User: The target is the proteic killer suppression protein from Pseudonocardiaceae.

Target sequence: MMEVSFASGQMARTCRSPAQMRRRWGRERAKKVQLRLDQMMAASTLAELMTLPQARCHQLGADRDEQFSLDLDGPYRLLVAVDDDPMLRRDDGGIDLERVTRLLVLEIDDTH

Starting binder: ERQFYGAGNRPLEPKEVAELIIGRFLEFLKDGNVSEEDIEEYLEAVKLLLKHVVKDEKRKKKQ

Modelled complex:
């Protein structure tokens, strides 16, 4: 099981309260956020999470280098980072996805 | 100050995570807020969890 934590106390408090999630994000986005958090805990590694077809989890670049995106409703995405310390890497310098077991939830982003 | 998703300030066991997710899905069903796509997504997550629950029970029996 992967460990999931939050970068901010506000995000942590919101995600622990279904009522606050619905009030802040609406019913559909709150449902998707809750599903994505559950899927992150259900997977054993980031590599396993990335096999789930509808989350479309993938690594980002540029100003969000080495962060990962999971689909929510419409244009909204859940952004996470690897929280393993030390972060394990392959010989080519890329993240060793099969050994990532800790994720840090950063924020929700609108990709429009 | 790090806060974990789930039941408080400790990592959850695979069985505890499975119970949490199944219970949440049942609440969505009662609320009528479940599409066919949602069903598929929840079933994939539950499938992963049940495999991990079985694996964890075998590990405990070996100890």
């Amino acid at each position: 099981m992967m460990e999931v934590s939050f970068a901010s106390g506000q995000m942590a408090r919101t995600c622990r309260s279904p009522a606050q999630m619905r009030r802040r994000w609406g019913r559909e986005r709150a449902k998707k956020v809750q599903l994505r958090l559950d899927q992150m805990m259900a997977a054993s590694t980031l590599a396993e999470l990335m096999t789930l077809p509808q989350a479309r989890c993938h690594q980002l670049g540029a100003d969000r280098d080495e962060q990962f995106s999971l689909d929510l409703d419409g244009p909204y995405r859940l952004l996470v980072a690897v929280d393993d310390d030390p972060m394990l890497r392959r010989d080519d310098g890329g993240i060793d996805l099969e050994r990532v077991t800790r994720l840090l939830v950063l924020e929700i982003d609108d990709t429009h | 100050e790090r806060q974990f998703y789930g039941a408080g300030n400790r990592p959850l066991e695979p069985k505890e995570v499975a119970e949490l997710i199944i219970g949440r899905f049942l609440e969505f069903l009662k609320d009528g807020n479940v599409s066919e796509e949602d069903i598929e997504e929840y079933l994939e997550a539950v499938k992963l969890l049940l495999k991990h629950v079985v694996k964890d029970e075998k590990r405990k029996k070996k100890q």

Expert: All structures and effects on binding here are computed, not measured.

User: Step 1 is Arg24Asn + Glu41Ala. In binder helix 1, Arg24 touches target Gln34 and salt-bridges Asp38. In helix 2, Glu41 pairs with target Lys32 and Arg36 and touches Leu35 and Gln54. What happens?

Expert: Predicted affinity rises sharply, and this becomes the parent, the design that further substitutions build on. Asn24 hydrogen-bonds to target Gln34 and Asp38, while Ala41 still meets Leu35 and Gln54. Shorter side chains may fit well enough to outweigh the lost salt bridges, though neither substitution is isolated.

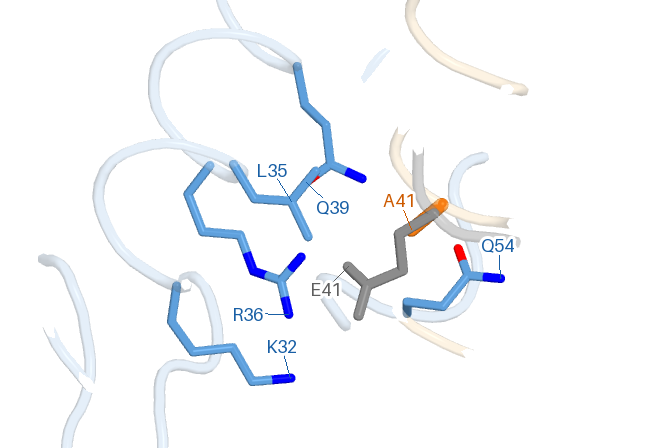
Glu41Ala near target Lys32, Leu35, Arg36 and Gln54, with the old side chain gray, the new orange and target residues blue. The close-ups each come from a single predicted structure, whose polar contacts are dashed; the description keeps to bonds found in a majority of the models.

User: Step 2 is Tyr5Phe + His52Ile. Loop residue Tyr5 lies against target Val4, Phe6, Leu37 and Met41 and hydrogen-bonds to Asp38. His52, in helix 2, bonds to target Ser44 and Glu48.

Expert: Predicted affinity is about the same, so the parent stays. Phe5 keeps only target Leu37 and Met41, and Ile52 touches target Met1. The contacts don't explain why the losses cost so little.

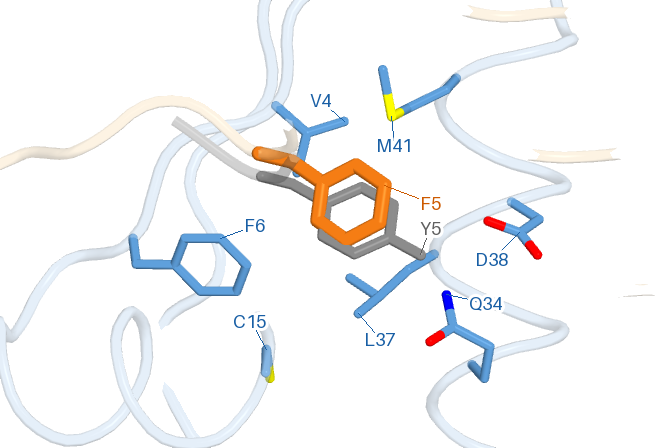
Tyr5Phe among target Val4, Phe6, Leu37, Asp38 and Met41.

User: Step 3 is Leu49Ile, in helix 2, where leucine touches target Met1.

Expert: This is predicted to boost binding greatly and is carried forward. Ile49 still touches target Met1, while binder Tyr5 and His52 gain hydrogen bonds to target Gln34 and the Met1 backbone, respectively. Branching nearer the backbone may seat the helix better.

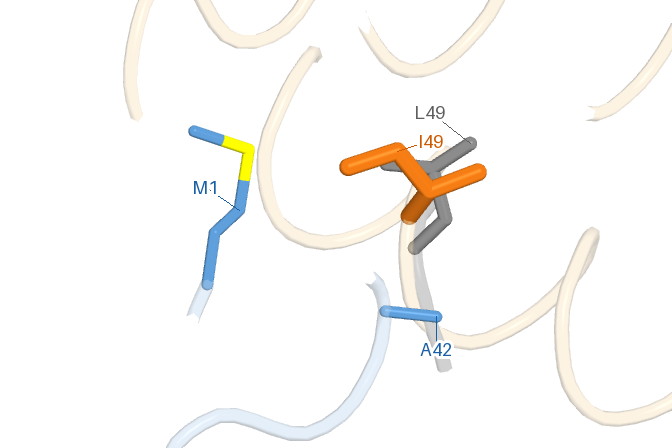
Leu49Ile beside target Met1 and Ala42.

User: What about step 4, Val17Ala + Phe28Ala? In helix 1, Val17 contacts target Met1 and Met41, and Phe28 rests on target Lys31.

Expert: Predicted affinity increases, making this the parent. Ala17 keeps both partners, Ala28 only grazes Lys31, and binder Leu12 and Ile21 now reach target Met41. Together, the smaller residues may let the helix settle closer.

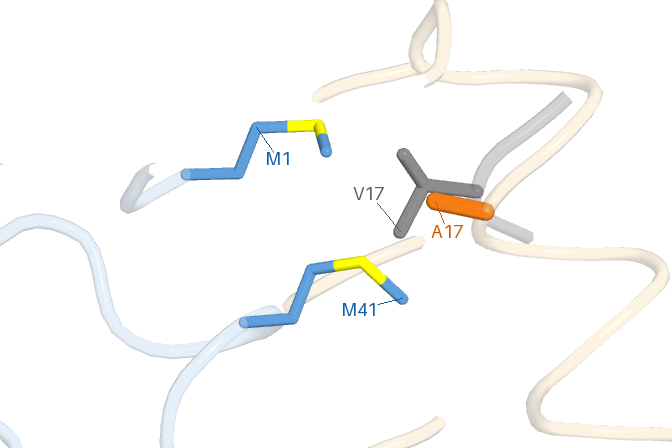
Val17Ala beside target Met1 and Met41.

User: Step 5 is Pro14Met + Ala17Ile. Both helix 1 residues touch target Met1, and Ala17 also meets Met41.

Expert: The variant is predicted to bind more weakly and is dropped. Both positions keep their partners, but binder Ile21 loses target Met41. Added bulk may push the helix outward.

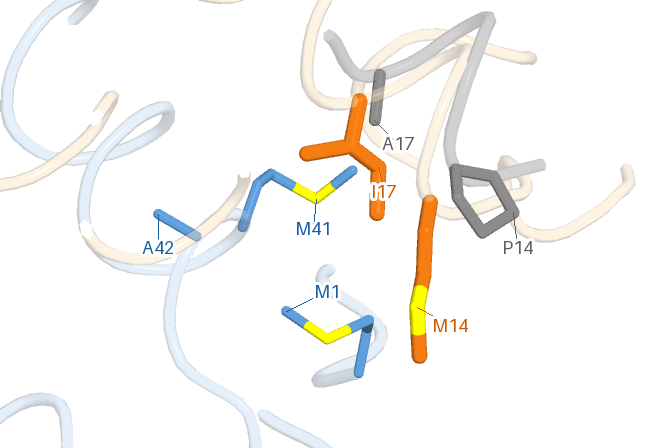
Pro14Met + Ala17Ile near target Met1, Met41 and Ala42.

User: Step 6 is Tyr5Phe + Gly32Ala. Tyr5 hydrogen-bonds to target Gln34 and Asp38, and loop residue Gly32 bonds through its backbone to target Lys31.

Expert: Predicted affinity falls, so the parent stands. Phe5 keeps its hydrophobic contacts without the hydroxyl's bonds, Ala32 leaves Lys31, and binder Asn33 loses target Glu28. Since step 2 tolerates Phe5, losing the flexible glycine is the likelier cause, though unproven.

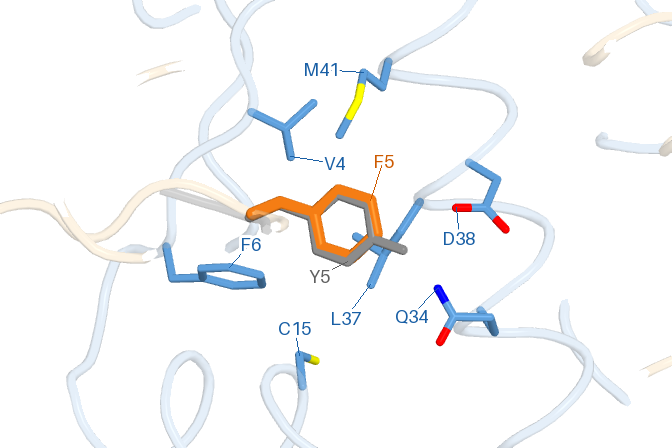
Tyr5Phe near target Val4, Phe6, Gln34 and Asp38.

User: Step 7 is His52Gln + Lys55Ala, in helix 2. His52 hydrogen-bonds to target Met1, Ala42 and Ser44, while Lys55 has no lasting partner.

Expert: Predicted binding holds level, and neither substitution is kept. Gln52 preserves the Met1 and Ser44 bonds, so its amide probably stands in for histidine. Ala55 stays off the target.

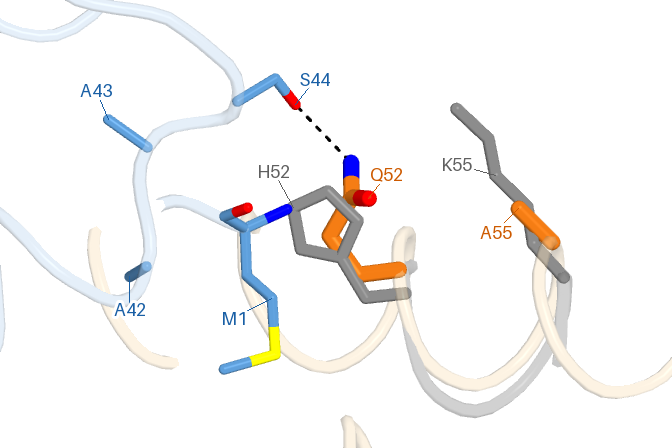
His52Gln + Lys55Ala with target Met1, Ala42 and Ser44.

User: How about step 8, Gln3Tyr + Phe4His, in the opening loop? Gln3 touches target Ala12 and bonds to Phe6 and Arg16. Phe4 skims the target strand around Ser5.

Expert: Predicted affinity hardly moves, and the parent remains. Tyr3 keeps the backbone bond to Phe6 but loses Arg16, while His4 bonds to target Ser5 and Arg16. Gains and losses may cancel.

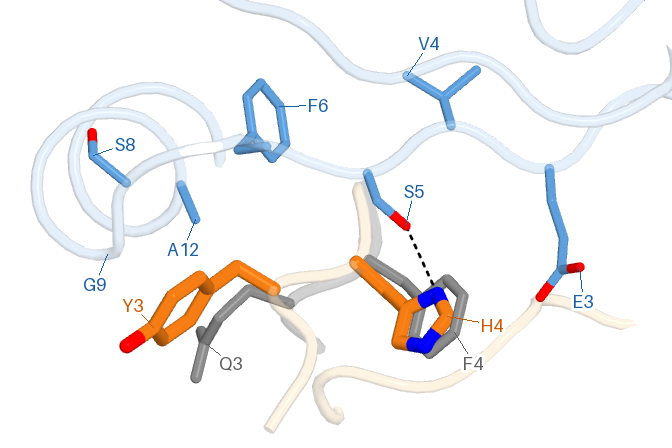
Gln3Tyr + Phe4His along target Ser5, Phe6, Ser8 and Ala12.

User: Step 9 is Glu37Trp + Ala45Ser, in helix 2. Glu37 contacts target Gln54, and Ala45 brushes target Gln39 and Ala42.

Expert: The pair is predicted to preserve binding and is not adopted. Trp37 lies against target Pro53 and Gln54, adding a backbone bond to the latter, while Ser45 remains peripheral. Binder Tyr5 loses its bond to target Gln34, perhaps offsetting this.

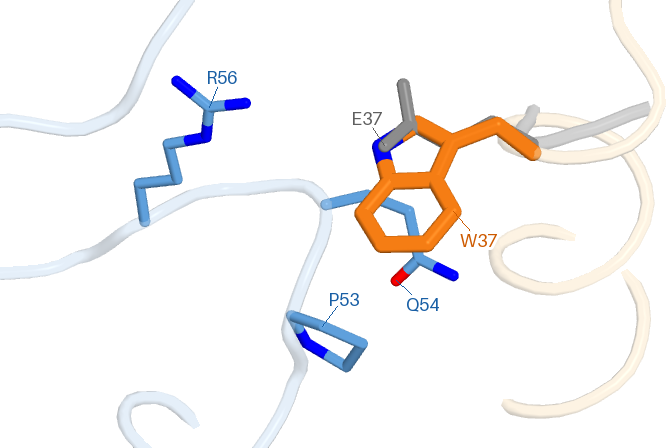
Glu37Trp beside target Pro53, Gln54 and Arg56.

User: Step 10 is Leu12Arg + Asn24His. Loop residue Leu12 touches target Met41, and Asn24 meets target Gln34 and Asp38.

Expert: Predicted affinity is lower, so both are discarded. His24 hydrogen-bonds to both partners, but Arg12 has no stable contact. Lost hydrophobic packing, extra bulk at position 24, or both could be responsible.

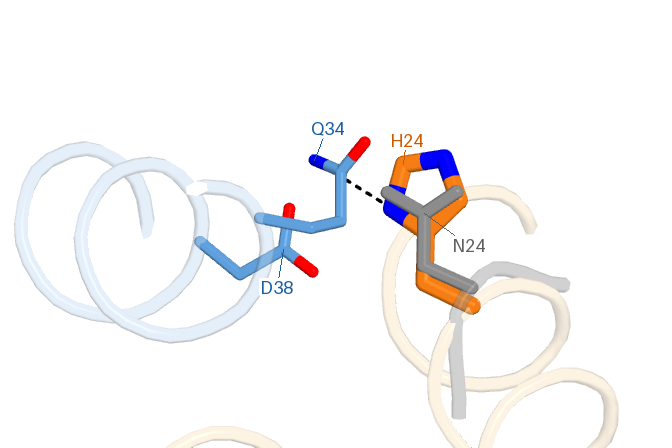
Asn24His beside target Gln34 and Asp38.

User: Step 11 is Gln3Phe, replacing the glutamine that contacts target Phe6, Ala12 and Arg16.

Expert: With predicted affinity essentially unchanged, the parent stays. Phe3 keeps the backbone bond and trades Arg16 for contact with target Ser8 and Gly9, apparently an even exchange.

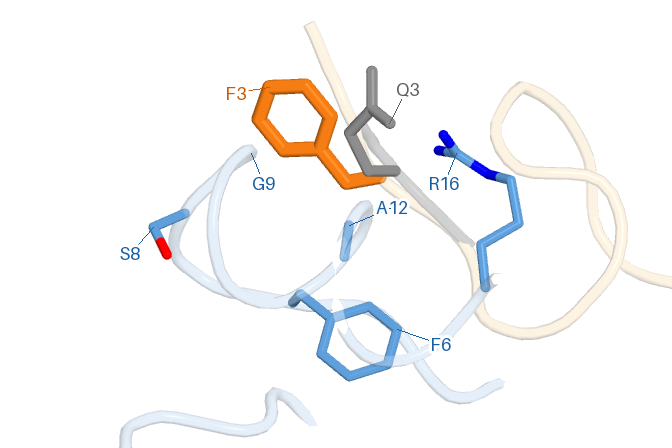
Gln3Phe near target Phe6, Ser8, Gly9, Ala12 and Arg16.

User: And step 12, His52Arg? The histidine bonds to target Met1, Ala42 and Ser44.

Expert: It is predicted to bind about as tightly, so histidine remains. Arg52 rests on Met1 without those bonds, while binder Tyr42 gains one to target Asp38. The histidine's bonds seem dispensable.

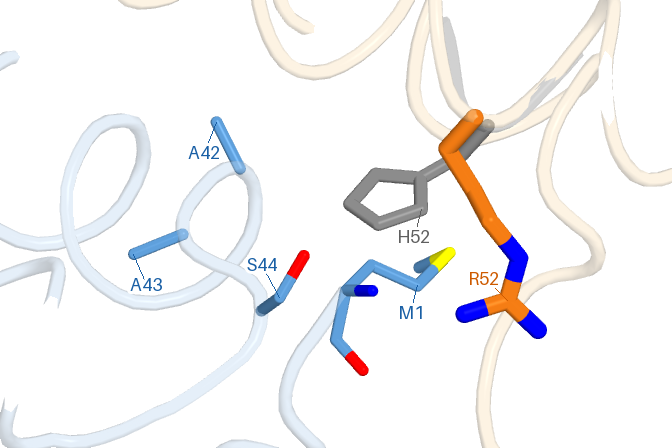
His52Arg beside target Met1, Ala42 and Ser44.

User: Step 13 is Ile21Arg + Glu40Lys. Ile21, in helix 1, sits against target Asp38 and Met41. Glu40, in helix 2, grazes target Gln54.

Expert: Predicted affinity falls steeply, and the parent is retained. Arg21 salt-bridges Asp38 but loses Met41, Lys40 finds no steady partner, and binder Gly32 and Asn33 lose their original hydrogen bonds. A long, charged residue probably fits poorly at position 21, although Lys40 may contribute.

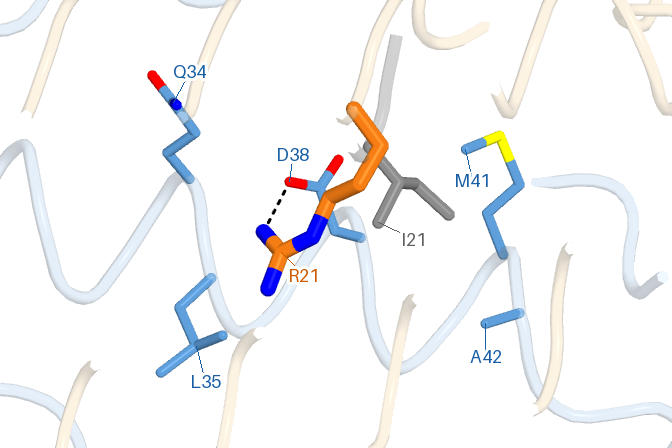
Ile21Arg near target Asp38, Met41 and Ala42.

User: Step 14 is Glu27Asp, at a helix 1 position without lasting target contact.

Expert: Predicted affinity is similar, and glutamate stays. Asp27 is likewise unengaged, probably explaining why shortening it matters little.

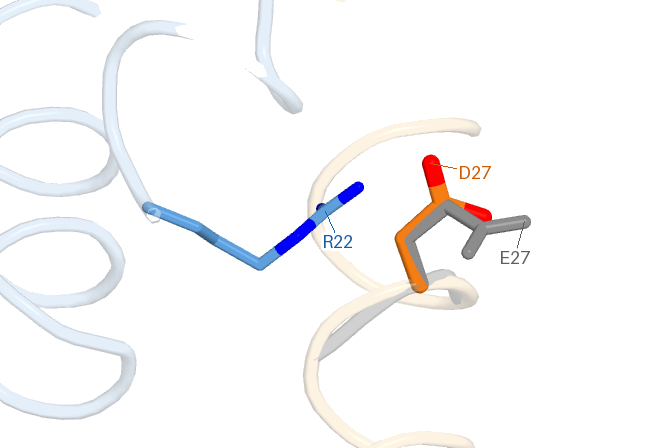
Glu27Asp with target Arg22.

User: Step 15 is Phe4Tyr + Leu48Asn. Phe4 skims the target strand, and Leu48, in helix 2, touches target Ala42 and Glu48.

Expert: Binding is predicted to stay much the same, leaving the parent in place. Tyr4 meets target Ser5, and Asn48 keeps only Ala42. Both sites may be tolerant, or their effects may cancel.

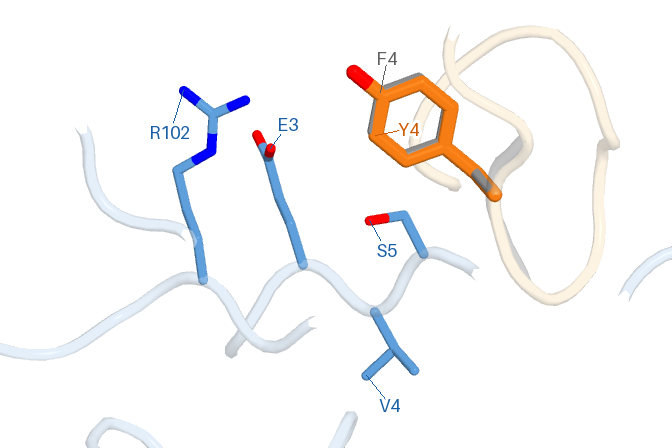
Phe4Tyr near target Glu3, Val4, Ser5 and Arg102.

User: Step 16 is Gln3Met + Glu40Gln. Gln3 contacts target Phe6, Ala12 and Arg16, while Glu40 just reaches target Gln54.

Expert: Predicted affinity shows no clear change, so neither is kept. Met3 retains Ala12 and the Phe6 backbone bond, and Gln40 remains marginal. At position 3, the backbone seems to matter more than the side chain.

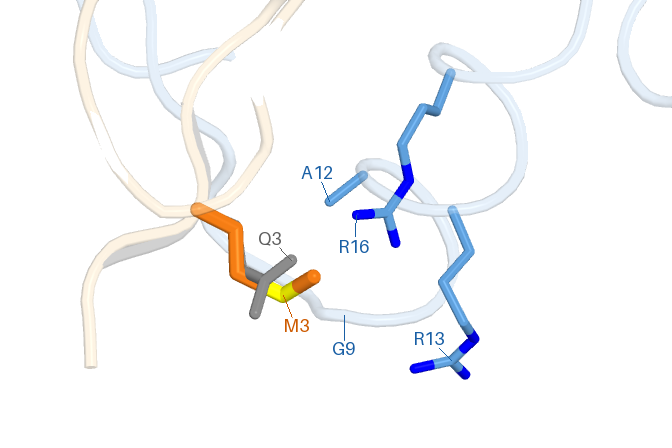
Gln3Met near target Gly9, Ala12 and Arg16.

User: Step 17 is Asn33Gly + Glu44Pro. Asn33, between the helices, hydrogen-bonds to target Glu28. Glu44, within helix 2, lightly touches target Leu52.

Expert: This is predicted to diminish binding severely and is dropped. The variant cannot be placed reliably on the target, so its contacts are unknown. Proline may disrupt the helix, and glycine may loosen the loop.

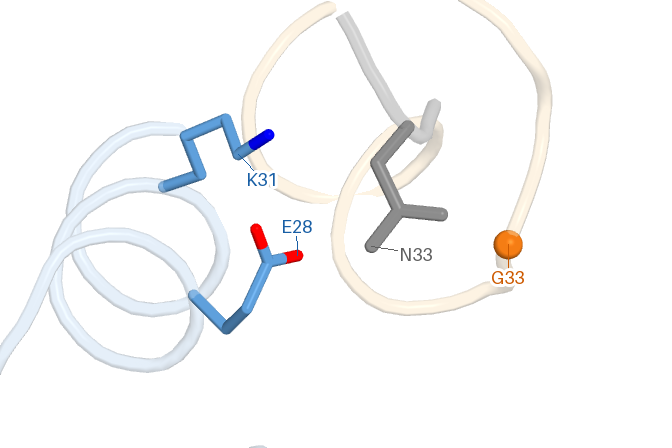
Asn33Gly, overlaid on the parent's pose, near target Glu28 and Lys31.

User: Which design is best overall?

Expert: The step 4 design, carrying Val17Ala + Arg24Asn + Phe28Ala + Glu41Ala + Leu49Ile, is predicted to bind far more tightly than the start.

Its sequence: ERQFYGAGNRPLEPKEAAELIIGNFLEALKDGNVSEEDIEAYLEAVKLILKHVVKDEKRKKKQ

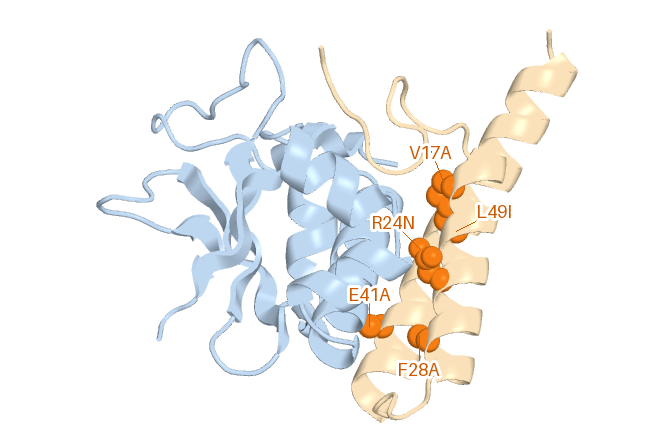
The whole complex, with the target pale blue, the binder pale orange and substituted side chains as orange spheres.

User: What does this target want from a binder?

Expert: The predictions favor an opening loop whose backbone at positions 3 and 5 pairs with target Phe6 and Val4, with an aromatic ring at 5. They favor hydrophobic cover of target Met41 by binder Leu12 and Ile21, and of target Met1 by Ile49, the only individually isolated gain. Compact residues suit the face against the target helix: alanine at 17, 28 and 41, and asparagine at 24 to bond with target Asp38. Binder Gly32 and Asn33 link the connecting loop to target Lys31 and Glu28, while positions 3, 4 and 52 accept varied side chains.

Judging from paired substitutions, the predictions disfavor bulk at 14, 17 and 24, arginine at 12 or 21, changes to Gly32 or Asn33, and proline within helix 2.